The target was a transcriptional regulator with this sequence: MTSPAPLPSRLIGVTDRIPPSLSLLRGPSQGAVRLPLRLAWSGLTEFDVADARQRLTLYRTLMDCGQLDDIVRYVNAALFRRDWPRIRRLTARRVVAVWERRLPELTA

The starting nanobody, numbered sequentially along its chain, was: QLQLVESGGGLVQAGGSLRLSCTASGSIDNHGWFRQGPGKEREFVAYIMRSPGQQYYADSVKGRFTISRDNAKNTLYLQMNSLKSEDTAVYYCAAESYALLVAFVWGKGTRVTVSS

In silico complex, binder last:
């Protein structure tokens, strides 16, 4: 007899890392962002927010590894909303669903 | 299953204070307050995480409003000081439960009117 698999602890806590509103976000709309070493998973610590490829890497890193304070500090609301169509194609479907349910303005 | 009931709304003069309460029928992990003013979309007011208890505020209320919870009473609070006419809105309690992996569960709202 097999039991249903328990939910992973990271999935249970996903909502803790999603801001309750895009209006909480304080990230810059241009210039460089330097991530703390605990988030510099790829080896890159500095990102030019105006560069769409670097910004995509920055935002995906924050979604994967950042705490809510990190996302609030480093993500810009307008840019995140603009990037969302590409971000969602690169992100697991169940994670996307939680973000879009939490932040319906992402699909508006 | 989780139900939220707000109370404490009313009419108050500008510069005054109100304390909103939200009683939950079950366990709450994170909770927040949102508001909807006349002719406006619902907007974020305040949020508190269960652990480590980090608090977040909209810029428009920072320094004037304080969010808190009393786990013994299963009650959530929003202390609103130095009220302004632009704070007039229906205030909604919102809560999350890890067991449901869902978006916010919402209360029915309590009306706050700030007169000049």
């Amino acid at each position: 007899m097999t039991s249903p698999a328990p939910l992973p602890s990271r999935l249970i806590g996903v909502t803790d890392r999603i801001p309750p509103s895009l209006s909480l976000l304080r990230g810059p709309s241009q210039g460089a962002v330097r991530l703390p070493l605990r988030l510099a998973w790829s080896g890159l610590t500095e990102f030019d927010v105006a560069d769409a490829r670097q910004r995509l890497t920055l935002y995906r890193t924050l979604m994967d590894c950042g705490q809510l304070d990190d996302i609030v500090r480093y993500v810009n609301a307008a840019l995140f909303r603009r990037d969302w169509p590409r971000i969602r194609r690169l992100t697991a479907r169940r994670v996307v669903a939680v973000w879009e349910r939490r932040l319906p303005e992402l699909t508006a | 299953q989780l139900q939220l009931v707000e109370s404490g709304g009313g009419l108050v003069q500008a510069g005054g204070s109100l304390r909103l309460s939200c009683t939950a029928s079950g366990s709450i992990d994170n909770h927040g307050w949102f508001r909807q003013g006349p002719g406006k979309e619902r907007e974020f007011v305040a949020y508190i995480m269960r652990s480590p208890g980090q608090q977040y505020y909209a810029d428009s209320v920072k320094g004037r409003f304080t969010i808190s919870r009393d786990n013994a009473k299963n009650t959530l609070y929003l202390q609103m000081n130095s009220l302004k006419s632009e704070d007039t809105a229906v205030y909604y309690c919102a809560a999350e439960s890890y067991a449901l992996l869902v978006a916010f569960v919402w209360g029915k709202g309590t009306r706050v009117t700030v007169s000049s």

All structures and binding effects described here were computed rather than measured, so however plausible, they remain predictions.

## Y56R and Y98H

Relative to the starting design, Y56R with Y98H greatly reduced predicted binding. Binder Y56 had rested against target L24, L68 and D69 and hydrogen-bonded to D69, while binder Y98 had touched target I12 and hydrogen-bonded to D16. The variant could not be placed reliably, leaving each mutation's share of the loss unknown.

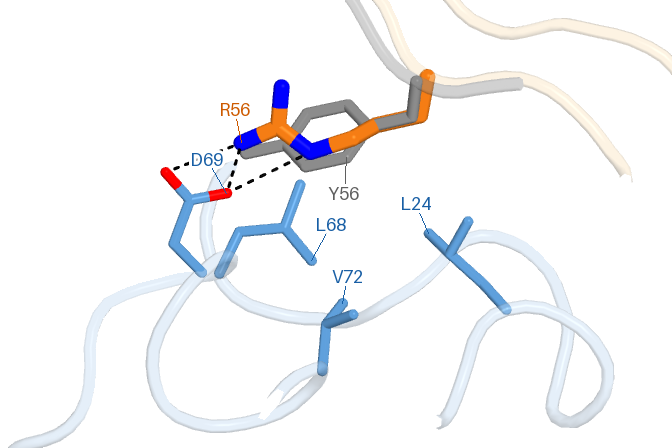
Y56R is shown beside target L24, L68, D69 and V72, with the old side chain gray, the new one orange and target residues blue. Throughout, dashed lines are the polar contacts of just the one model drawn; only those that persist from model to model count as bonds in the text.

## Y56W and F104V

The modelled grip of the Y56W, F104V variant loosened sharply, and its position on the target was uncertain. Tryptophan kept an aromatic ring at binder position 56 but lacked the tyrosine hydroxyl. Valine removed the ring that had lain against target P20 and R102. Either could have been costly.

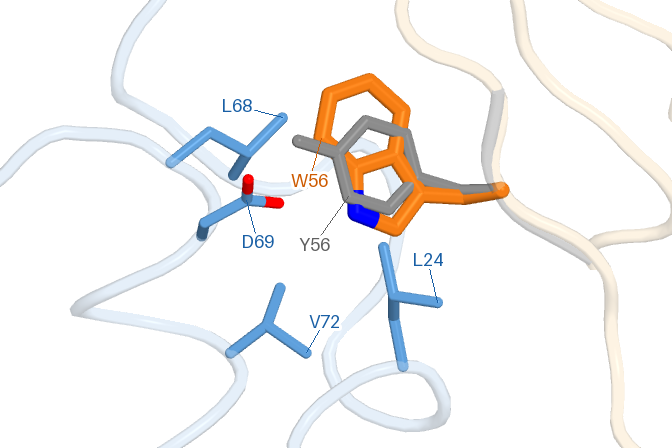
Y56W is overlaid on the earlier pose near target L24, L68, D69 and V72.

## N30H and L100P

Together, N30H and L100P greatly decreased predicted affinity. Binder N30 had hydrogen-bonded to target D16, whereas binder L100 had no consistent partner. Histidine may have disrupted that bond, or proline may have distorted its loop, but no dependable structure emerged to distinguish these explanations.

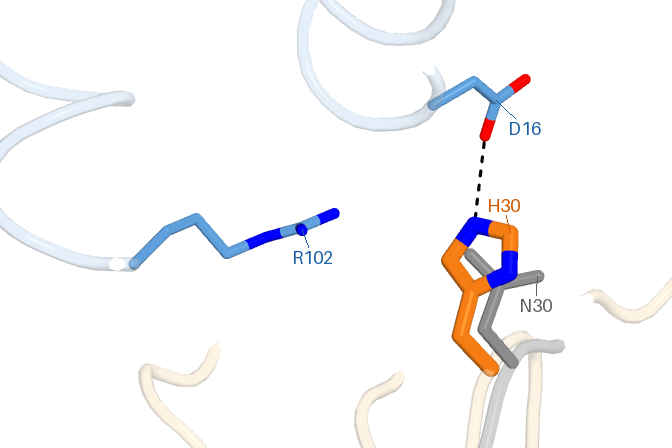
N30H is shown with target D16 and R102.

## Y56R and Y98W

Once Y56R and Y98W were in the sequence, expected affinity was far lower. Both binder tyrosines had combined nonpolar contact with a hydrogen bond to a target aspartate. A larger ring at position 98 did not rescue a design carrying R56, and the binding geometry was again unresolved.

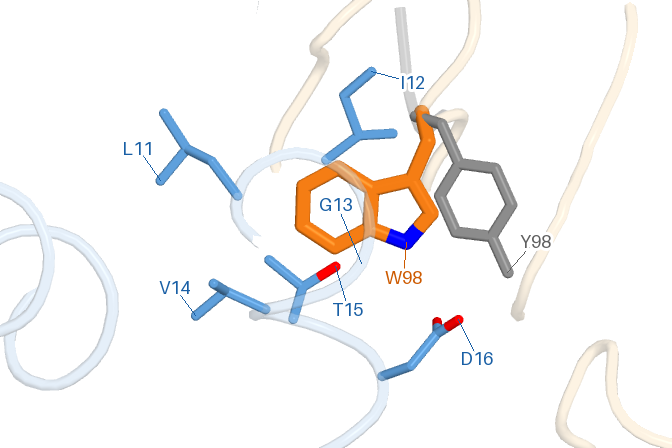
Y98W is overlaid on the earlier pose beside target L11 through D16.

## M49R, Y56P and A103Q

The combination of M49R, Y56P and A103Q was a large predicted regression from the incumbent. Binder M49 had touched target D16, and binder A103 target R101. Proline removed the ring and hydroxyl of binder Y56, a plausible cause, though three mutations and no trustworthy complex left that unproven.

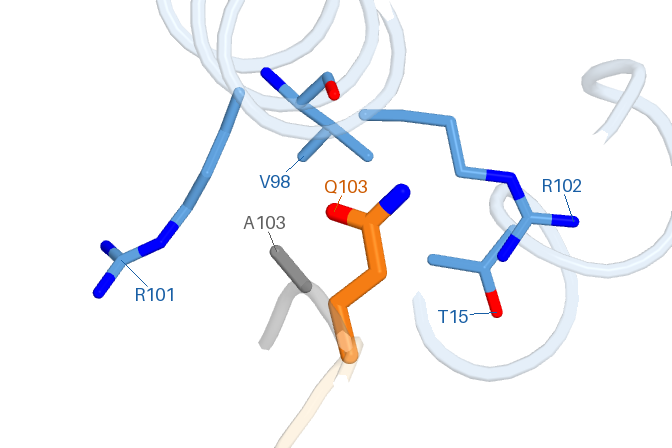
A103Q is overlaid on the earlier pose among target T15, V98, R101 and R102.

## Y47F, M49V and F104Y

With Y47F, M49V and F104Y installed, the nanobody was predicted to be an inferior binder. Y47F removed the hydroxyl that had bonded to target R102, M49V shortened the side chain beside target D16, and F104Y added a hydroxyl near target P20 and R102. The new contacts could not be established, and the starting design remained the incumbent.

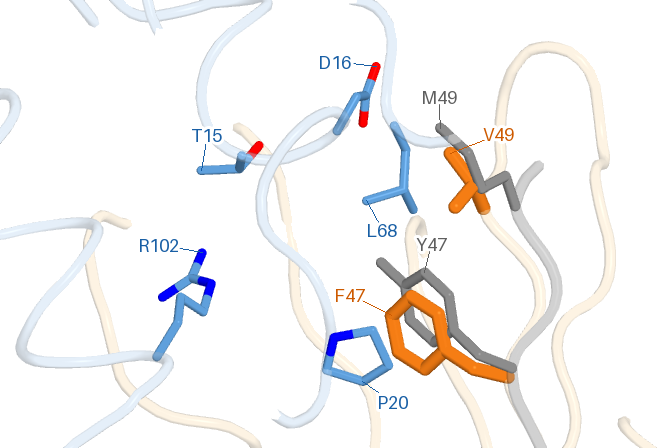
Y47F and M49V are shown with target T15, D16, P20, L68 and R102.

## V102G

V102G greatly improved predicted binding, and this variant became the incumbent. The binder's valine had only grazed target T15, whereas glycine made a backbone hydrogen bond to target R102. Binder M49 also reached target L68, although binder Y47 lost its bond to target R102. Small, flexible glycine probably let the loop settle more comfortably against the target helix.

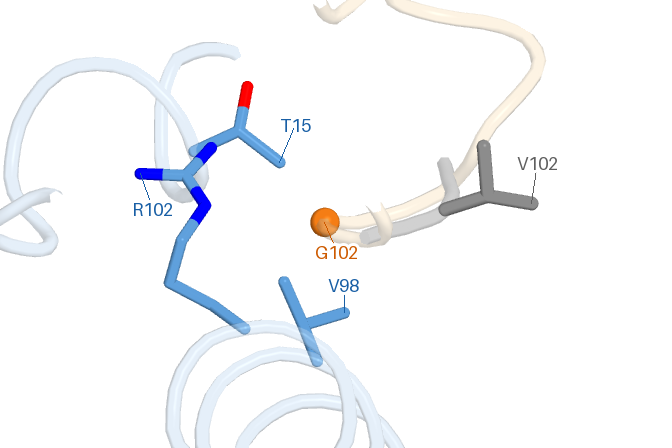
V102G is shown near target T15, V98 and R102, with the old binder overlaid on the new pose.

## M49L, Q54R and Q55T

The computed grip tightened with M49L, Q54R and Q55T, and all three were carried forward. Binder R54 turned a hydrogen bond with target D69 into a salt bridge, binder L49 kept target L68 but left D16, and binder T55 had no regular partner. Binder Y47 regained its bond to target R102, and the binder L101 backbone bonded to target R101. A like-charge approach between binder K62 and target R26 also disappeared. Better charge pairing may have helped, but no mutation was isolated.

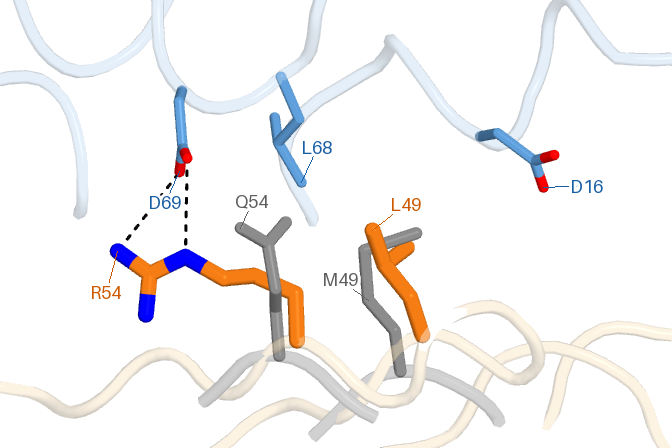
M49L and Q54R are shown with target D16, L68 and D69.

## L49I and A103Q

L49I with A103Q decreased predicted affinity. Binder I49 only brushed target D16 and L68, while binder Q103 still lay against target R101. Isoleucine branches nearer the backbone than leucine and may have fitted L68 less well. A hydrogen bond gained between binder Y98 and target D16 did not compensate.

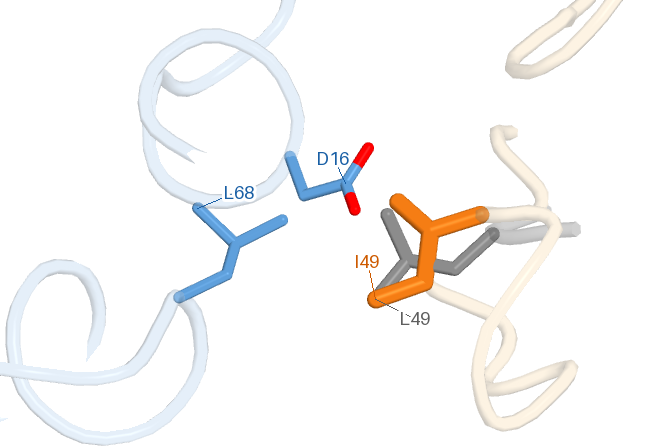
L49I is shown beside target D16 and L68.

## A99S

Once A99S was present, expected affinity was essentially unchanged, and the incumbent stayed. Neither residue engaged the target consistently, which probably explained the tolerance. The backbone bond from binder L101 to target R101 disappeared without evident cost.

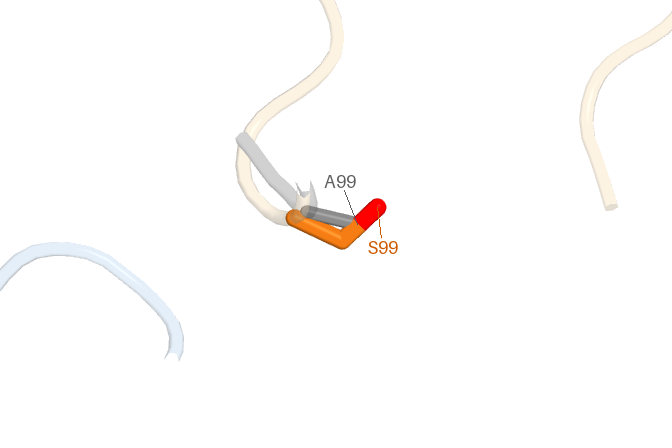
A99S is shown with no target residue close enough to draw.

## Y56I

Y56I alone was a large predicted regression from the incumbent. The binder's tyrosine had spanned target L24, L68, D69 and V72 and hydrogen-bonded to D69, but isoleucine reached only L24. Binder Y47 also lost target L68 and R102, and binder L101 its bond to target R101. This patch appeared to need a broad ring for its hydrophobic surface, perhaps with a polar tip for the aspartate.

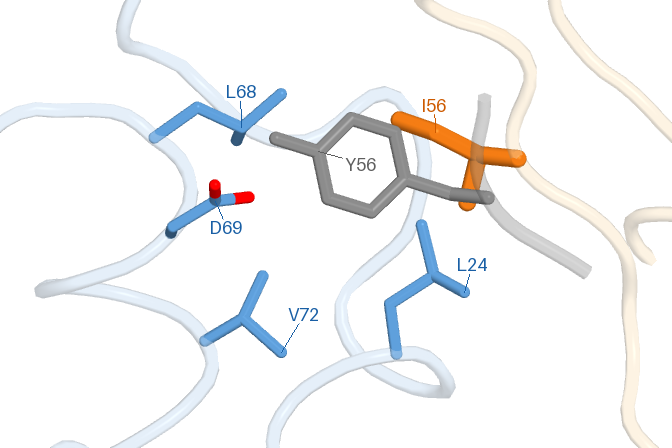
Y56I is shown against target L24, L68, D69 and V72.

## R54Y and Y56R

With R54Y and Y56R installed, the design was modelled as a far inferior binder. The salt bridge to target D69 moved from binder position 54 to 56, but R56 missed target L68 and V72, and Y54 scarcely reached D69. Pairing the charge apparently could not replace covering the hydrophobic patch.

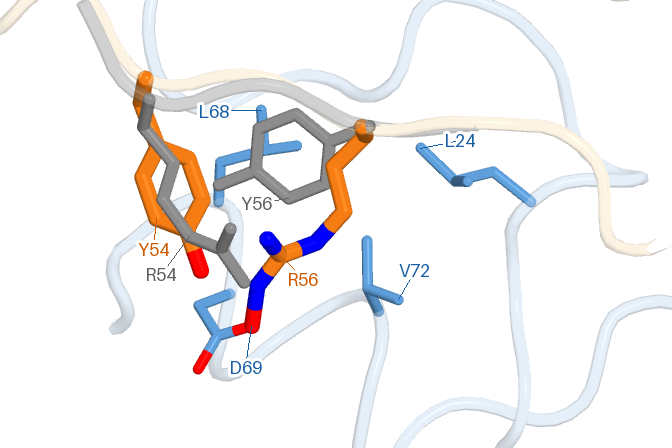
Y56R and R54Y are shown with target L24, L68, D69 and V72.

## Y47W, Y56I and L101K

Y47W, Y56I and L101K together greatly reduced computed binding. Binder W47 kept target P20 but lost L68 and the bond to R102, while binder I56 lost target D69 and V72. Binder K101 kept the backbone bond to target R101 but not leucine's packing against L7 and R101. Since Y56I had been very damaging alone, the cost of the other two was unclear.

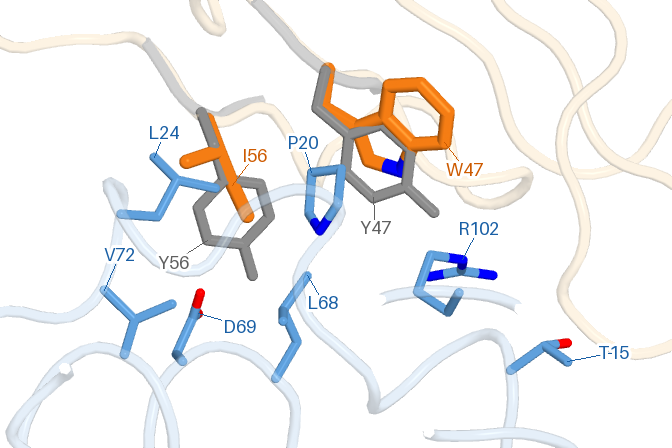
Y56I and Y47W are shown with target residues including P20, L24, L68, D69 and R102.

## Y56F, Y98R and G102V

The predicted grip of the Y56F, Y98R, G102V variant loosened. Binder F56 preserved the ring contacts but lost the hydrogen bond to target D69, and binder R98 retained little contact with target L7. Binder V102 kept the backbone bond to target R102 and added packing against T15, V98 and R102, so that bond did not require glycine. Binder L101 lost its bond to target R101. No single mutation could be blamed.

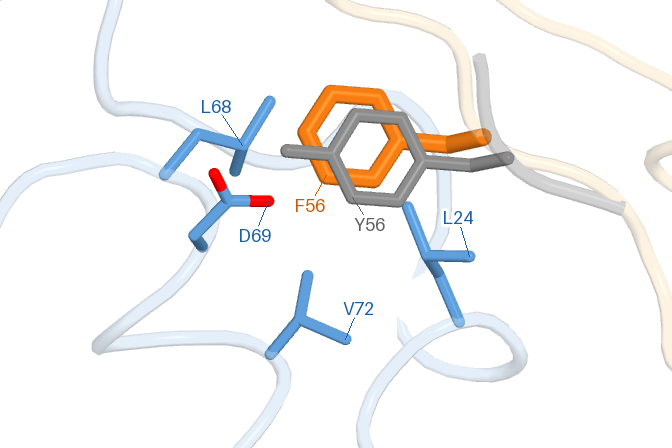
Y56F is shown against target L24, L68, D69 and V72.

## Y47V, Y56K and F104E

Y47V, Y56K and F104E sharply decreased expected affinity and left no reliable binding geometry. They removed aromatic rings that had covered target P20, R102 and the patch around L68. Lysine and glutamate could in principle have paired with target D69 and R102, but the lost packing probably mattered more.

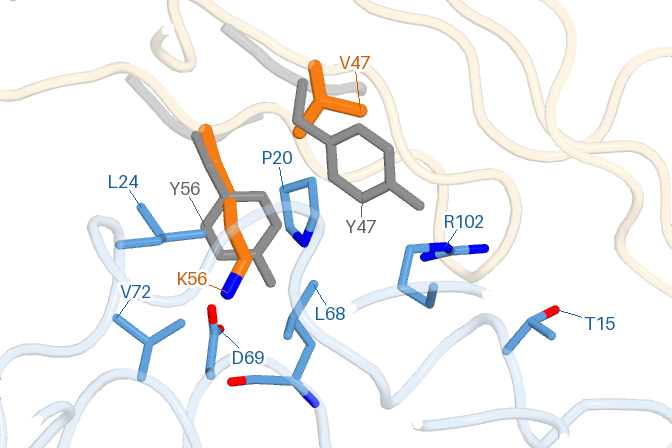
Y56K and Y47V are overlaid on the earlier pose near target P20, L24, L68, D69 and R102.

## D29L and P52S

Once D29L and P52S were in the sequence, predicted affinity was higher, and this variant became the incumbent. Direct contacts explained little: binder L29 only skimmed target I12, and binder S52 had no lasting partner. Elsewhere, binder L49 and S51 gained packing and a hydrogen bond, respectively, with target D16, and binder L100 met target R101. Binder E96 no longer crowded the like-charged D16, though binder Y56 lost target V72. The benefit may have come from rearranged loops.

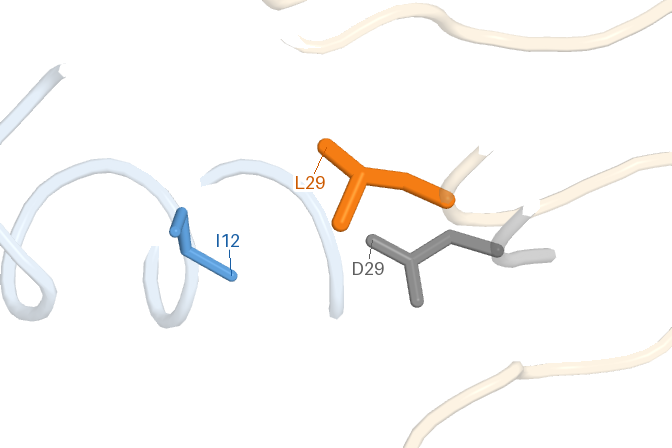
D29L is shown beside target I12.

## E96Q and G102Q

E96Q with G102Q was a large computed regression from the incumbent. Binder Q96 traded a salt bridge with target R102 for a hydrogen bond and packing, and lost target T15. Binder Q102 lacked glycine's backbone bond to target R102. Binder L100 also left target R101, and binder L101 left target L11 and I12. Both the lost charge and a displaced loop could have contributed.

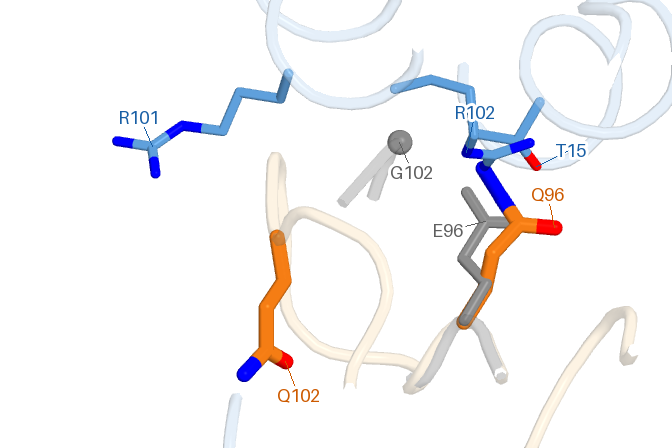
G102Q and E96Q are shown near target T15, R101 and R102, with the old binder overlaid on the new pose.

## L49N and A99T

With L49N and A99T installed, the nanobody was predicted to be a roughly equivalent binder, and neither mutation was kept. Binder N49 still touched target L68 and hydrogen-bonded to the D16 backbone, while binder T99 had no consistent partner. Binder R50 gained a salt bridge to target D16 as binder S51 lost its hydrogen bond there, suggesting an even exchange.

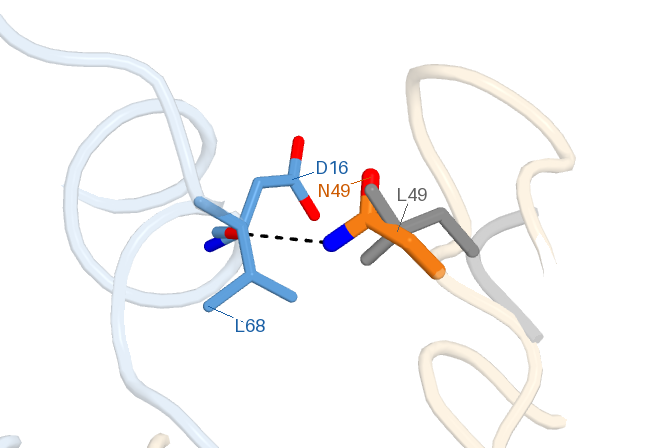
L49N is shown beside target D16 and L68.

## The best design and the target's preferences

The best design carried D29L, M49L, P52S, Q54R, Q55T and V102G, and was predicted to bind far better than the start, with a confidently modelled interface.

Its sequence was: QLQLVESGGGLVQAGGSLRLSCTASGSILNHGWFRQGPGKEREFVAYILRSSGRTYYADSVKGRFTISRDNAKNTLYLQMNSLKSEDTAVYYCAAESYALLGAFVWGKGTRVTVSS

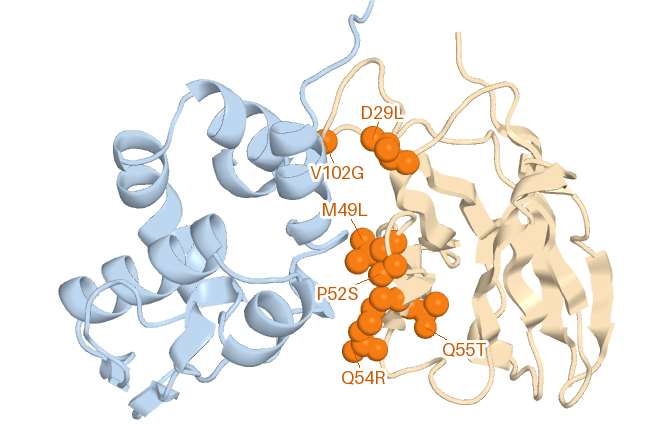
The final complex is shown with the target pale blue, the binder pale orange and side chains that differ from the start as orange spheres.

The predictions favored tyrosine at binder position 56, covering target L24 and L68 while bonding to D69, and glycine at binder position 102, with its backbone bonded to target R102. Single mutations supported both preferences.

On less direct evidence, they favored complementary charges: binder R54 against target D69, binder E96 against target R102, and binder D59, never varied, against target R26. They also favored the binder's aromatic Y47 and F104 over target P20, its hydrophobic L101 against target L7, L11, I12 and V98, and its polar N30 and S51 beside target D16. Binder position 49 accepted leucine or asparagine, both touching target L68, and position 99 tolerated small polar residues.

The predictions disfavored giving up the ring at binder position 56, even for a salt bridge. They also disfavored combinations that stripped other interface aromatics, neutralized binder E96 or put a side chain back at binder position 102.